Engineer: The target is a DUF494 family protein from Desulfobacterales: METRLNDLFLRLSNKGFLPIEIPDLIKDFYYLIENGRCSTMSSIDQELEDLGWGIGIMDNVTYELLNSLVENTGFSDVERHIRS

The starting nanobody, numbered sequentially along its chain, is: QVQLQESGGGLVQPGGSLRLSCAASGFSSSFYVMSWVRQAPGEGREWVSYILWDSGNAYYADSVKGRFTIARDNVKNTLYLLMDSLKSDDTAVYYCARLDFTVERVTGVQSELVWGQGTQVTVSS

Folding the sequences together gives this model.
């Protein structure tokens, strides 16, 4: 039902991530944001590369989807979040 | 309680076809991915194909693109793998796998991976 989580999985799958890897990638993203280490898309992308996830993971839509999961734990609120 | 049971494997000649089935029961999560994973003798596991819960989007390993088709029947809770143009390299045990997700405010994403028992596919002349 949650369209944002579906879209995120599709985007990461299209970048070559296996389903088993995606939860771990999301956890690493949470760690980078929660601990205040990164506040920009480019700094997050660099840290993910340093952690071994590869390059070019972050784009505007992927970042928005990931960040909305971190900021919002209610699925009804996620459904109403609209960005370009 | 949660169970995945594969069937449909067998011995087939090169160029032949098989349809694998995986019956799922006992699951309650609405956020999941279902997959076919194979393991040939002496090799690691290869994720062959997977399908997202919205049924519109499937993913295939390069080794099987154009030959294999993943499909699901949400009424029967059954996952299928249609295998065409089989080659000796496709010989493996094929596992059905389901990865369930829970999104929580504090811990982020939690996941649980469940495997079936596997079904043998042997491609030999």
């Amino acid at each position: 039902m949650e369209t944002r989580l579906n879209d995120l999985f599709l985007r990461l799958s299209n970048k070559g991530f296996l389903p088993i890897e995606i939860p771990d990638l999301i956890k690493d993203f949470y760690y980078l944001i929660e601990n205040g280490r990164c506040s920009t898309m480019s700094s997050i992308d660099q840290e993910l590369e340093d952690l071994g996830w590869g390059i070019g993971i972050m784009d505007n839509v992927t970042y928005e989807l990931l960040n909305s999961l971190v900021e919002n734990t209610g699925f009804s609120d996620v459904e109403r979040h609209i960005r370009s | 309680q949660v169970q995945l049971q594969e069937s449909g494997g067998g011995l087939v000649q090169p160029g032949g076809s098989l349809r694998l089935s995986c019956a799922a029961s006992g699951f309650s999560s609405s956020f999941y991915v279902m997959s076919w994973v194979r393991q040939a003798p002496g090799e690691g596991r290869e994720w062959v194909s997977y399908i997202l819960w919205d049924s519109g989007n499937a993913y295939y390993a390069d080794s099987v693109k154009g030959r294999f088709t993943i499909a699901r029947d949400n009424v029967k809770n059954t996952l299928y793998l249609l295998m065409d143009s089989l080659k000796s390299d496709d010989t493996a045990v094929y596992y059905c796998a389901r990865l369930d997700f829970t999104v929580e405010r504090v811990t982020g994403v939690q996941s649980e991976l469940v495997w079936g028992q596997g079904t043998q596919v042997t491609v030999s002349s």

Analyst: All structures and binding outcomes here are computed rather than measured.

Engineer: Is the binder replacement pair D54->T + N57->L beneficial, detrimental or neutral?

Analyst: Neutral, by prediction. In CDR2, T54 trades contact with target N6 for a hydrogen bond to target E2, while L57 only grazes target L10, where asparagine rested. Gain and loss may cancel. The start remains the parent, the best design so far.

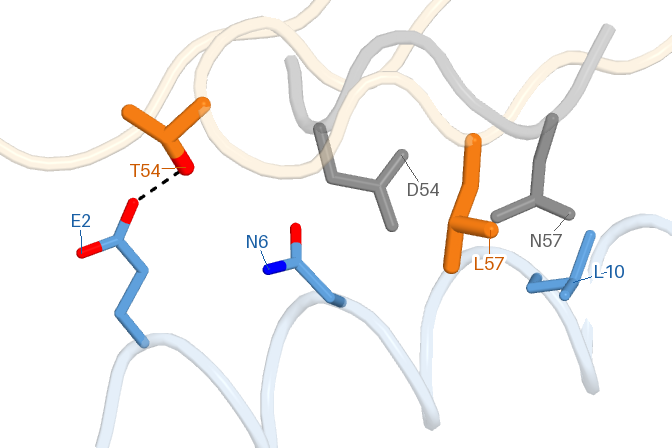
D54->T + N57->L near target E2, N6 and L10, with old side chains gray, new ones orange and target residues blue. The close-ups each come from a single predicted structure, whose polar contacts are dashed; the text goes by what most predictions agree on, which may be fewer bonds.

Engineer: Is F31->L + L113->Q likely to harm binding?

Analyst: No, it is predicted to be neutral, so the parent stays. In CDR1, the smaller L31 keeps target E2 but loses target L5. In CDR3, Q113 lies against target I20, as leucine does.

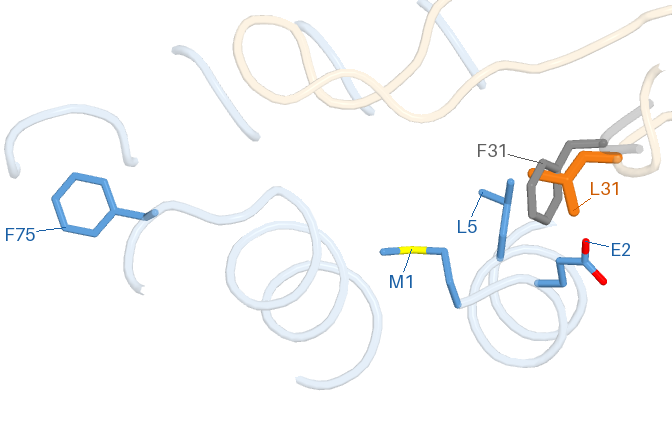
F31->L near target E2 and L5.

Engineer: Tighter or looser binding after F31->N + Y59->S?

Analyst: Looser, as modelled. The parent's F31 covers target E2 and L5, and Y59 in CDR2 meets target S13. Small polar side chains probably cover less surface than these rings, but the variant has no reliable pose to check.

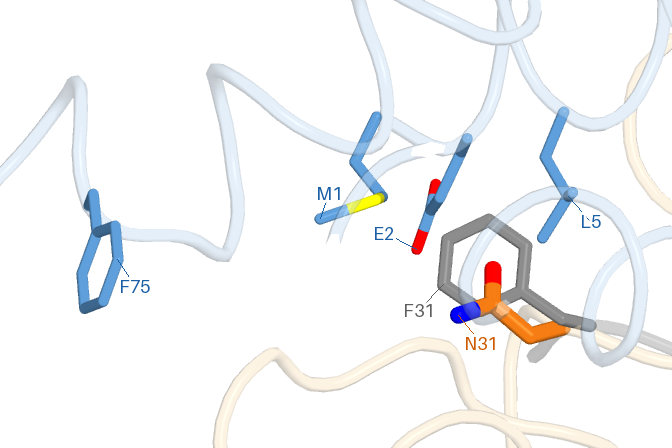
F31->N near target M1, E2 and L5.

Engineer: Does Y50->V + F101->E + L113->F sacrifice binding strength?

Analyst: Yes, predicted strength falls, and the pose is uncertain. Valine cannot make the hydrogen bond from Y50 in CDR2 to target S13. Glutamate puts a charge where F101 in CDR3 meets nonpolar target F9 and P23. Either could hurt, as could the bulkier F113 near target I20.

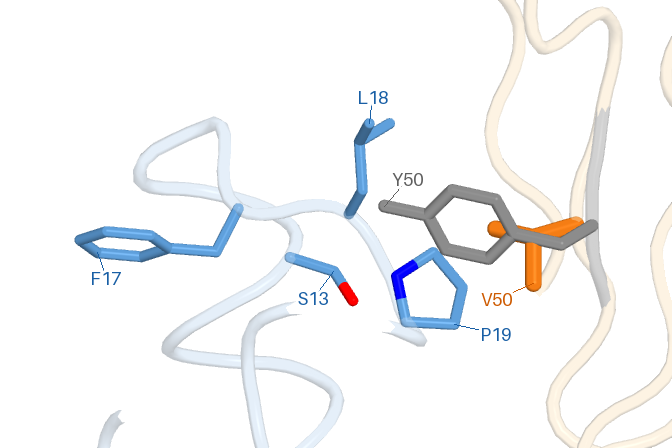
Y50->V laid onto the parent's pose, near target S13 and P19.

Engineer: Is the L52->I + V106->T variant better, worse or a tie?

Analyst: Better in the prediction, and it becomes the parent. In CDR2, I52 keeps target L10 and exchanges target F9 for N6. Branching nearer the backbone may suit this helix, though binder V33 loses target P19. Position 106 in CDR3 has no stable contact before or after, but its contribution cannot be excluded.

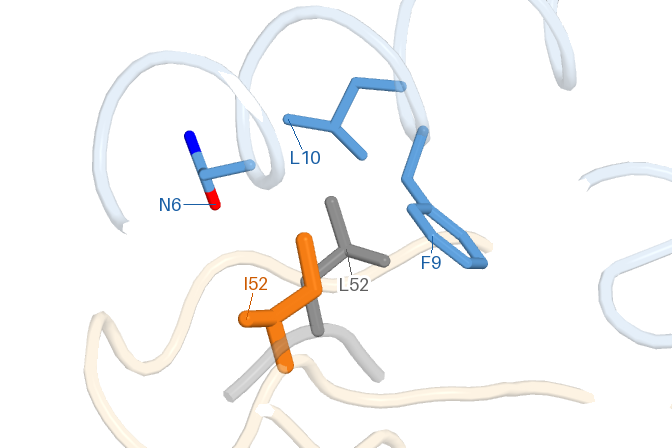
L52->I near target N6, F9 and L10.

Engineer: Which label fits F101->L + E104->D: beneficial, detrimental or neutral?

Analyst: Beneficial, as computed, and both CDR3 replacements carry forward. In this parent, F101 touches target L5, P23 and I26; leucine reaches target F9 in place of I26, perhaps fitting this hydrophobic patch more easily. D104 now skims target T73, and binder R105 gains target G74, so the credit may be shared.

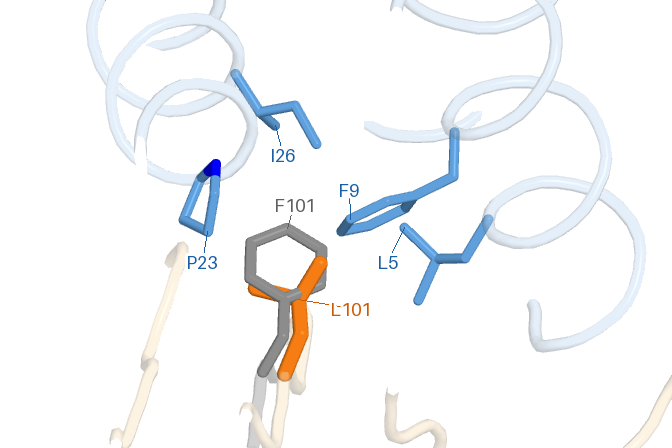
F101->L among target L5, F9, P23 and I26.

Engineer: Is L101->Y + D104->T + S111->G likely to be harmful?

Analyst: Yes, predicted binding is far worse. Y101 hydrogen-bonds to the backbone of target P19 but loses target L5. G111 in CDR3 nearly lets go of target P23, and T104 stays marginal. The binder shifts, gaining some contacts but losing those from its I52 and S55 to target N6. The larger ring may force that move.

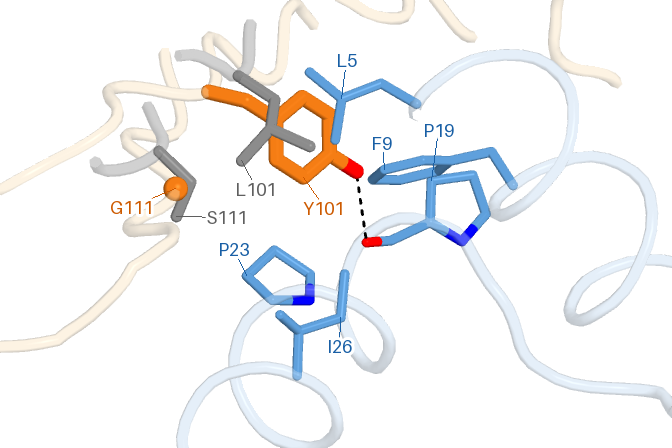
L101->Y + S111->G near target L5, F9, P19 and P23.

Engineer: Is binding tighter or looser with L101->G + R105->N?

Analyst: Far looser, by prediction, with no dependable pose. Glycine removes the side chain lying against target L5, F9 and P23. Asparagine may also be too short to keep the hydrogen bond from R105 in CDR3 to the backbone of target N72.

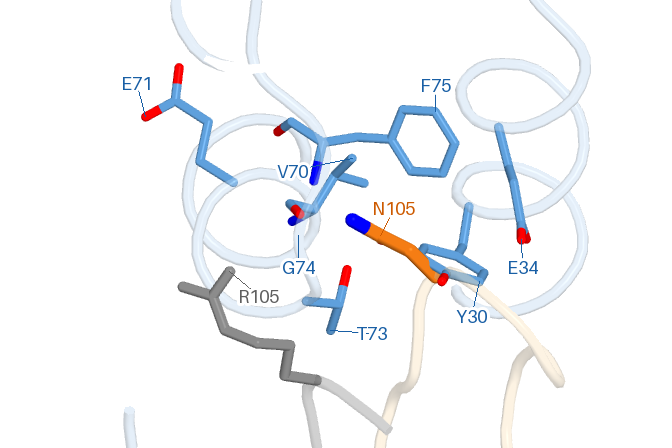
R105->N laid onto the parent's pose, near target Y30, T73 and G74.

Engineer: Does F31->Y + S35->V cost binding strength?

Analyst: Yes, the predicted loss is large, and the binder's placement is unclear. The parent's F31 sits against target L5, N6 and F9, where a hydroxyl may be hard to accommodate. S35, also in CDR1, only brushes target P19, but valine there could contribute.

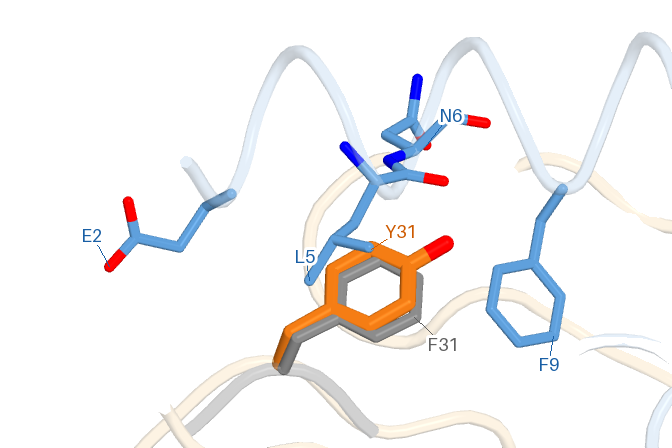
F31->Y laid onto the parent's pose, near target L5, N6 and F9.

Engineer: Better, worse or tie for V109->Y + L113->F?

Analyst: Worse, as modelled. In CDR3, Y109 hydrogen-bonds to the backbone of target P23 and exchanges target K27 for Y30, while F113 keeps target I20. Binder R105 loses target N72 and G74, suggesting that the added bulk disturbs the loop.

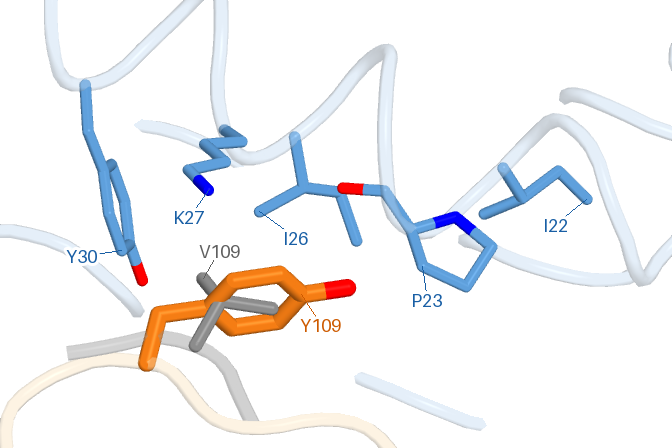
V109->Y near target P23, I26, K27 and Y30.

Engineer: Would you call N57->F + V103->N beneficial, detrimental or neutral?

Analyst: Detrimental, by prediction. F57 still meets target L10, while N103 in CDR3 leaves target M1 to hydrogen-bond with target Y30. That bond apparently fails to make up for losses nearby: binder R105 releases target N72 and G74, and binder V109 releases target K27.

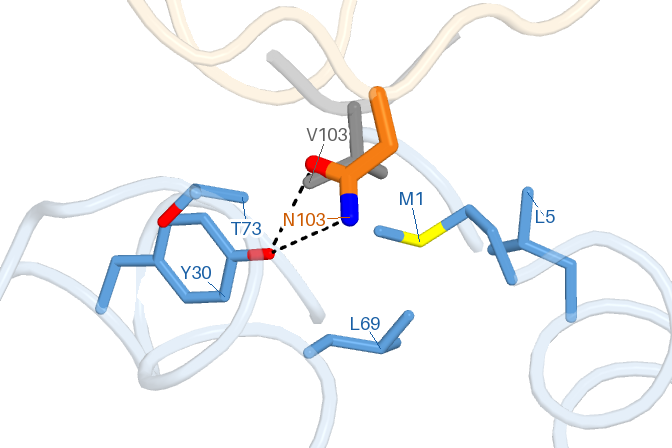
V103->N near target M1 and Y30.

Engineer: Is L99->F + V103->S likely to hurt binding?

Analyst: Yes, it is expected to hurt badly, and no trustworthy pose emerges. The parent's L99 in CDR3 nestles among target F9, P19 and P23, where a rigid ring may not fit. Serine also removes the nonpolar surface that V103 offers target M1.

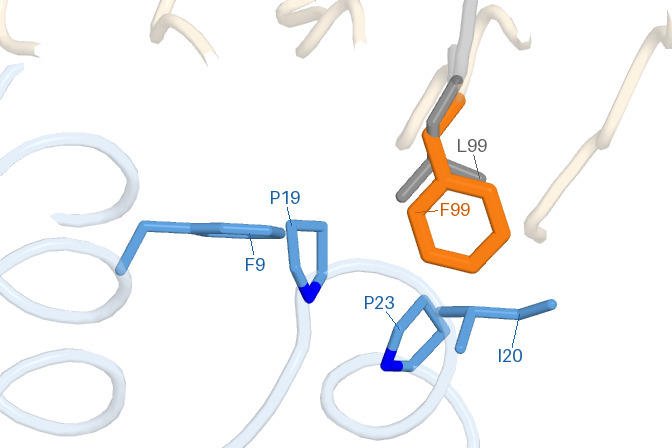
L99->F among target F9, P19, I20 and P23.

Engineer: Tighter or looser after N57->Y + Y59->M + V103->F?

Analyst: Much looser, as computed. Y57 keeps target L10, and F103 adds target L69 and T73 to its contact with target M1. However, M59 scarcely reaches target S13, and binder R105 loses its bond to target N72. These changes don't clearly explain so large a drop.

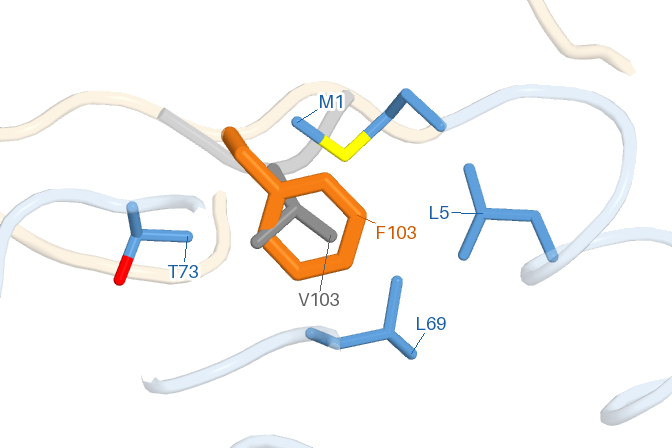
V103->F near target M1, L69 and T73.

Engineer: Does F31->Y + L113->M give up binding strength?

Analyst: Yes, a great deal in the prediction, leaving no credible pose. The parent uses these positions against target L5, N6, F9 and I20. Tyrosine at 31 has now fared badly with different partners, which casts suspicion on its hydroxyl without isolating it.

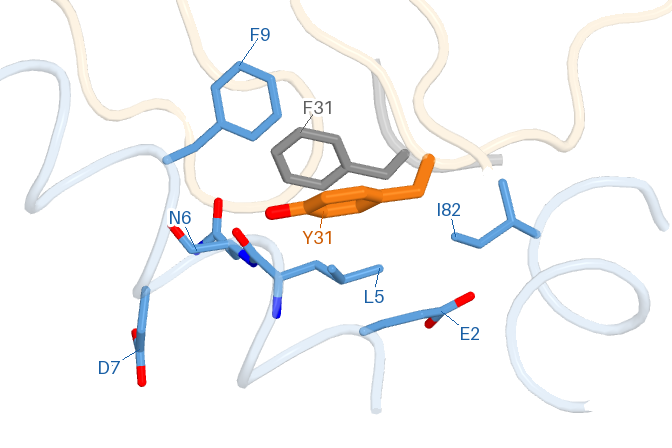
F31->Y near target E2, L5, N6 and F9.

Engineer: How would you tag Y59->K + L101->V + T106->R: better, worse or tie?

Analyst: Better, by prediction, making this the new parent. K59 replaces contact with target S13 by a hydrogen bond to target N14, plausibly helped by lysine's flexible reach. V101 keeps target L5 and F9 but loses P23, and R106 grazes target Y30. Binder V33 regains target P19. Binder R105 loses target N72 and G74 here too, so those contacts seem dispensable and may not explain the earlier setbacks.

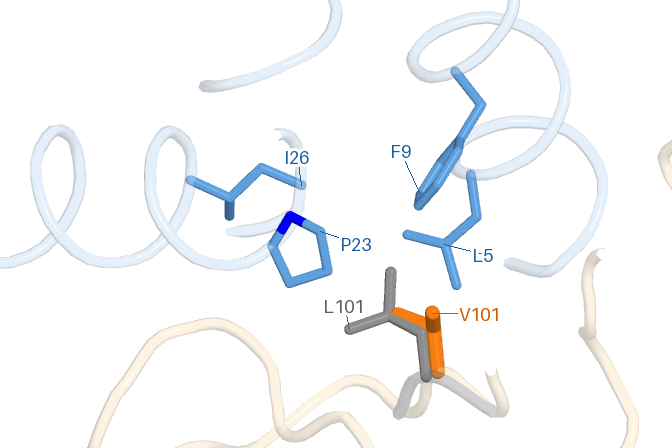
L101->V near target L5, F9 and P23.

Engineer: Beneficial, detrimental or neutral for F31->N + Y50->V + L113->G?

Analyst: Strongly detrimental, as modelled, with the pose unresolved. All three side chains shrink, probably stripping cover from target L5, F9, P19 and I20. The hydroxyl that bonds to target S13 goes as well.

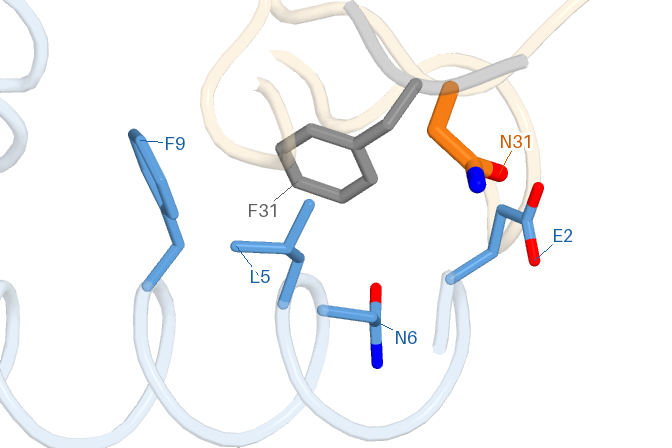
F31->N laid onto the parent's pose, near target L5, N6 and F9.

Engineer: Is F31->W + R105->P likely to harm binding?

Analyst: No, it is predicted to help, and both replacements are kept. W31 holds target L5, N6 and F9 and adds target E2, so its broader ring may cover the helix better. P105 gives up arginine's backbone hydrogen bond to target Y30 and only skims target V70 and T73, though it might stiffen the loop. Binder N57 gains a bond to target N6 and binder K59 reaches target L10, while binder W47 and V101 lose target P19 and F9, respectively. This round isolates neither replacement.

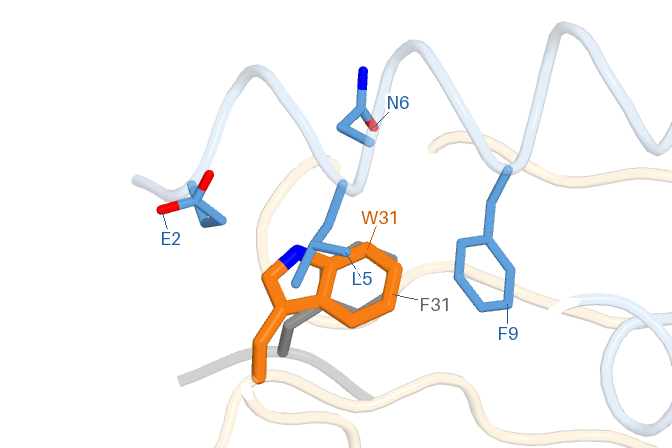
F31->W near target E2, L5, N6 and F9.

Engineer: Does S35->D + N57->G make binding tighter or looser?

Analyst: Looser, by prediction, so the parent stays. G57 loses both the bond to target N6 and the contact with target L10, while D35 puts a charge at the edge of nonpolar target P19. Binder W31 and D54 now bond to target N6, but binder S55 no longer does, and binder L99 loses target F9. The new bonds apparently do not compensate.

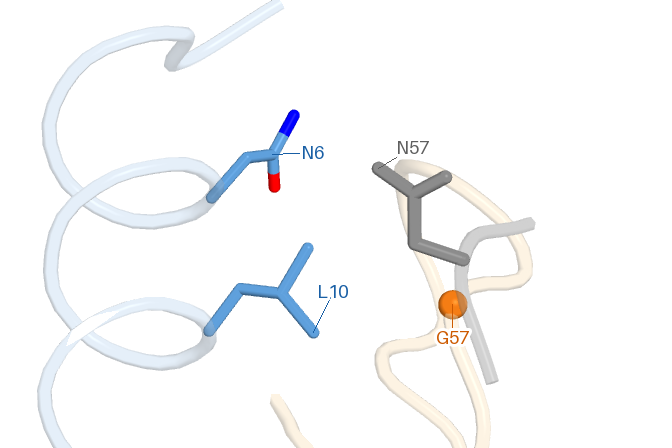
N57->G near target N6 and L10.

Engineer: Which design ranks best overall?

Analyst: The one carrying F31->W + L52->I + Y59->K + F101->V + E104->D + R105->P + V106->R. It ranks far above the start and has a confidently predicted interface: QVQLQESGGGLVQPGGSLRLSCAASGFSSSWYVMSWVRQAPGEGREWVSYIIWDSGNAKYADSVKGRFTIARDNVKNTLYLLMDSLKSDDTAVYYCARLDVTVDPRTGVQSELVWGQGTQVTVSS

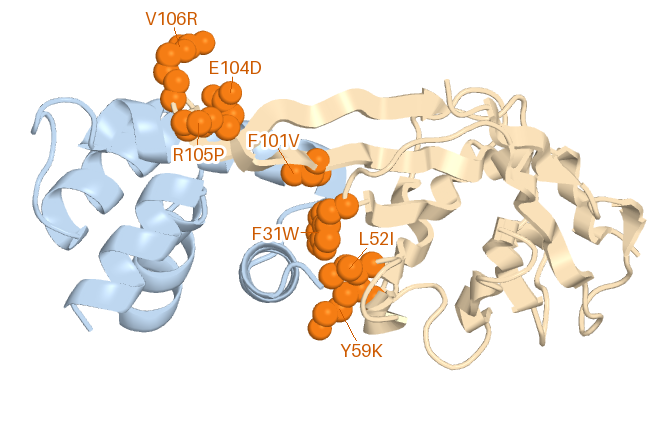
The whole final complex, with the target pale blue, the binder pale orange and side chains that differ from the start as orange spheres.

Engineer: What does this target want from a binder?

Analyst: The predictions favor nonpolar cover over target L5, F9, P19, I20 and P23. On the binder, that means a broad ring at 31, with tryptophan in the best design, and compact aliphatic side chains at V33, I52, L99, V101, V103 and V109. Framework W47 meets target L18, and binder L113 meets target I20, where glutamine also seems tolerated. Around this patch, they favor hydrogen bonds from binder Y50 to target S13, binder S55 and N57 to target N6, and binder K59 to target N14.

They disfavor variants with tyrosine or asparagine at 31, valine at 50, glycine or glutamate at 101, or new aromatic rings at 57, 99, 101, 103, 109 or 113. Every round combines replacements, so these preferences are inferences, but an extra hydrogen bond repeatedly fails to improve the prediction when nearby packing is disturbed.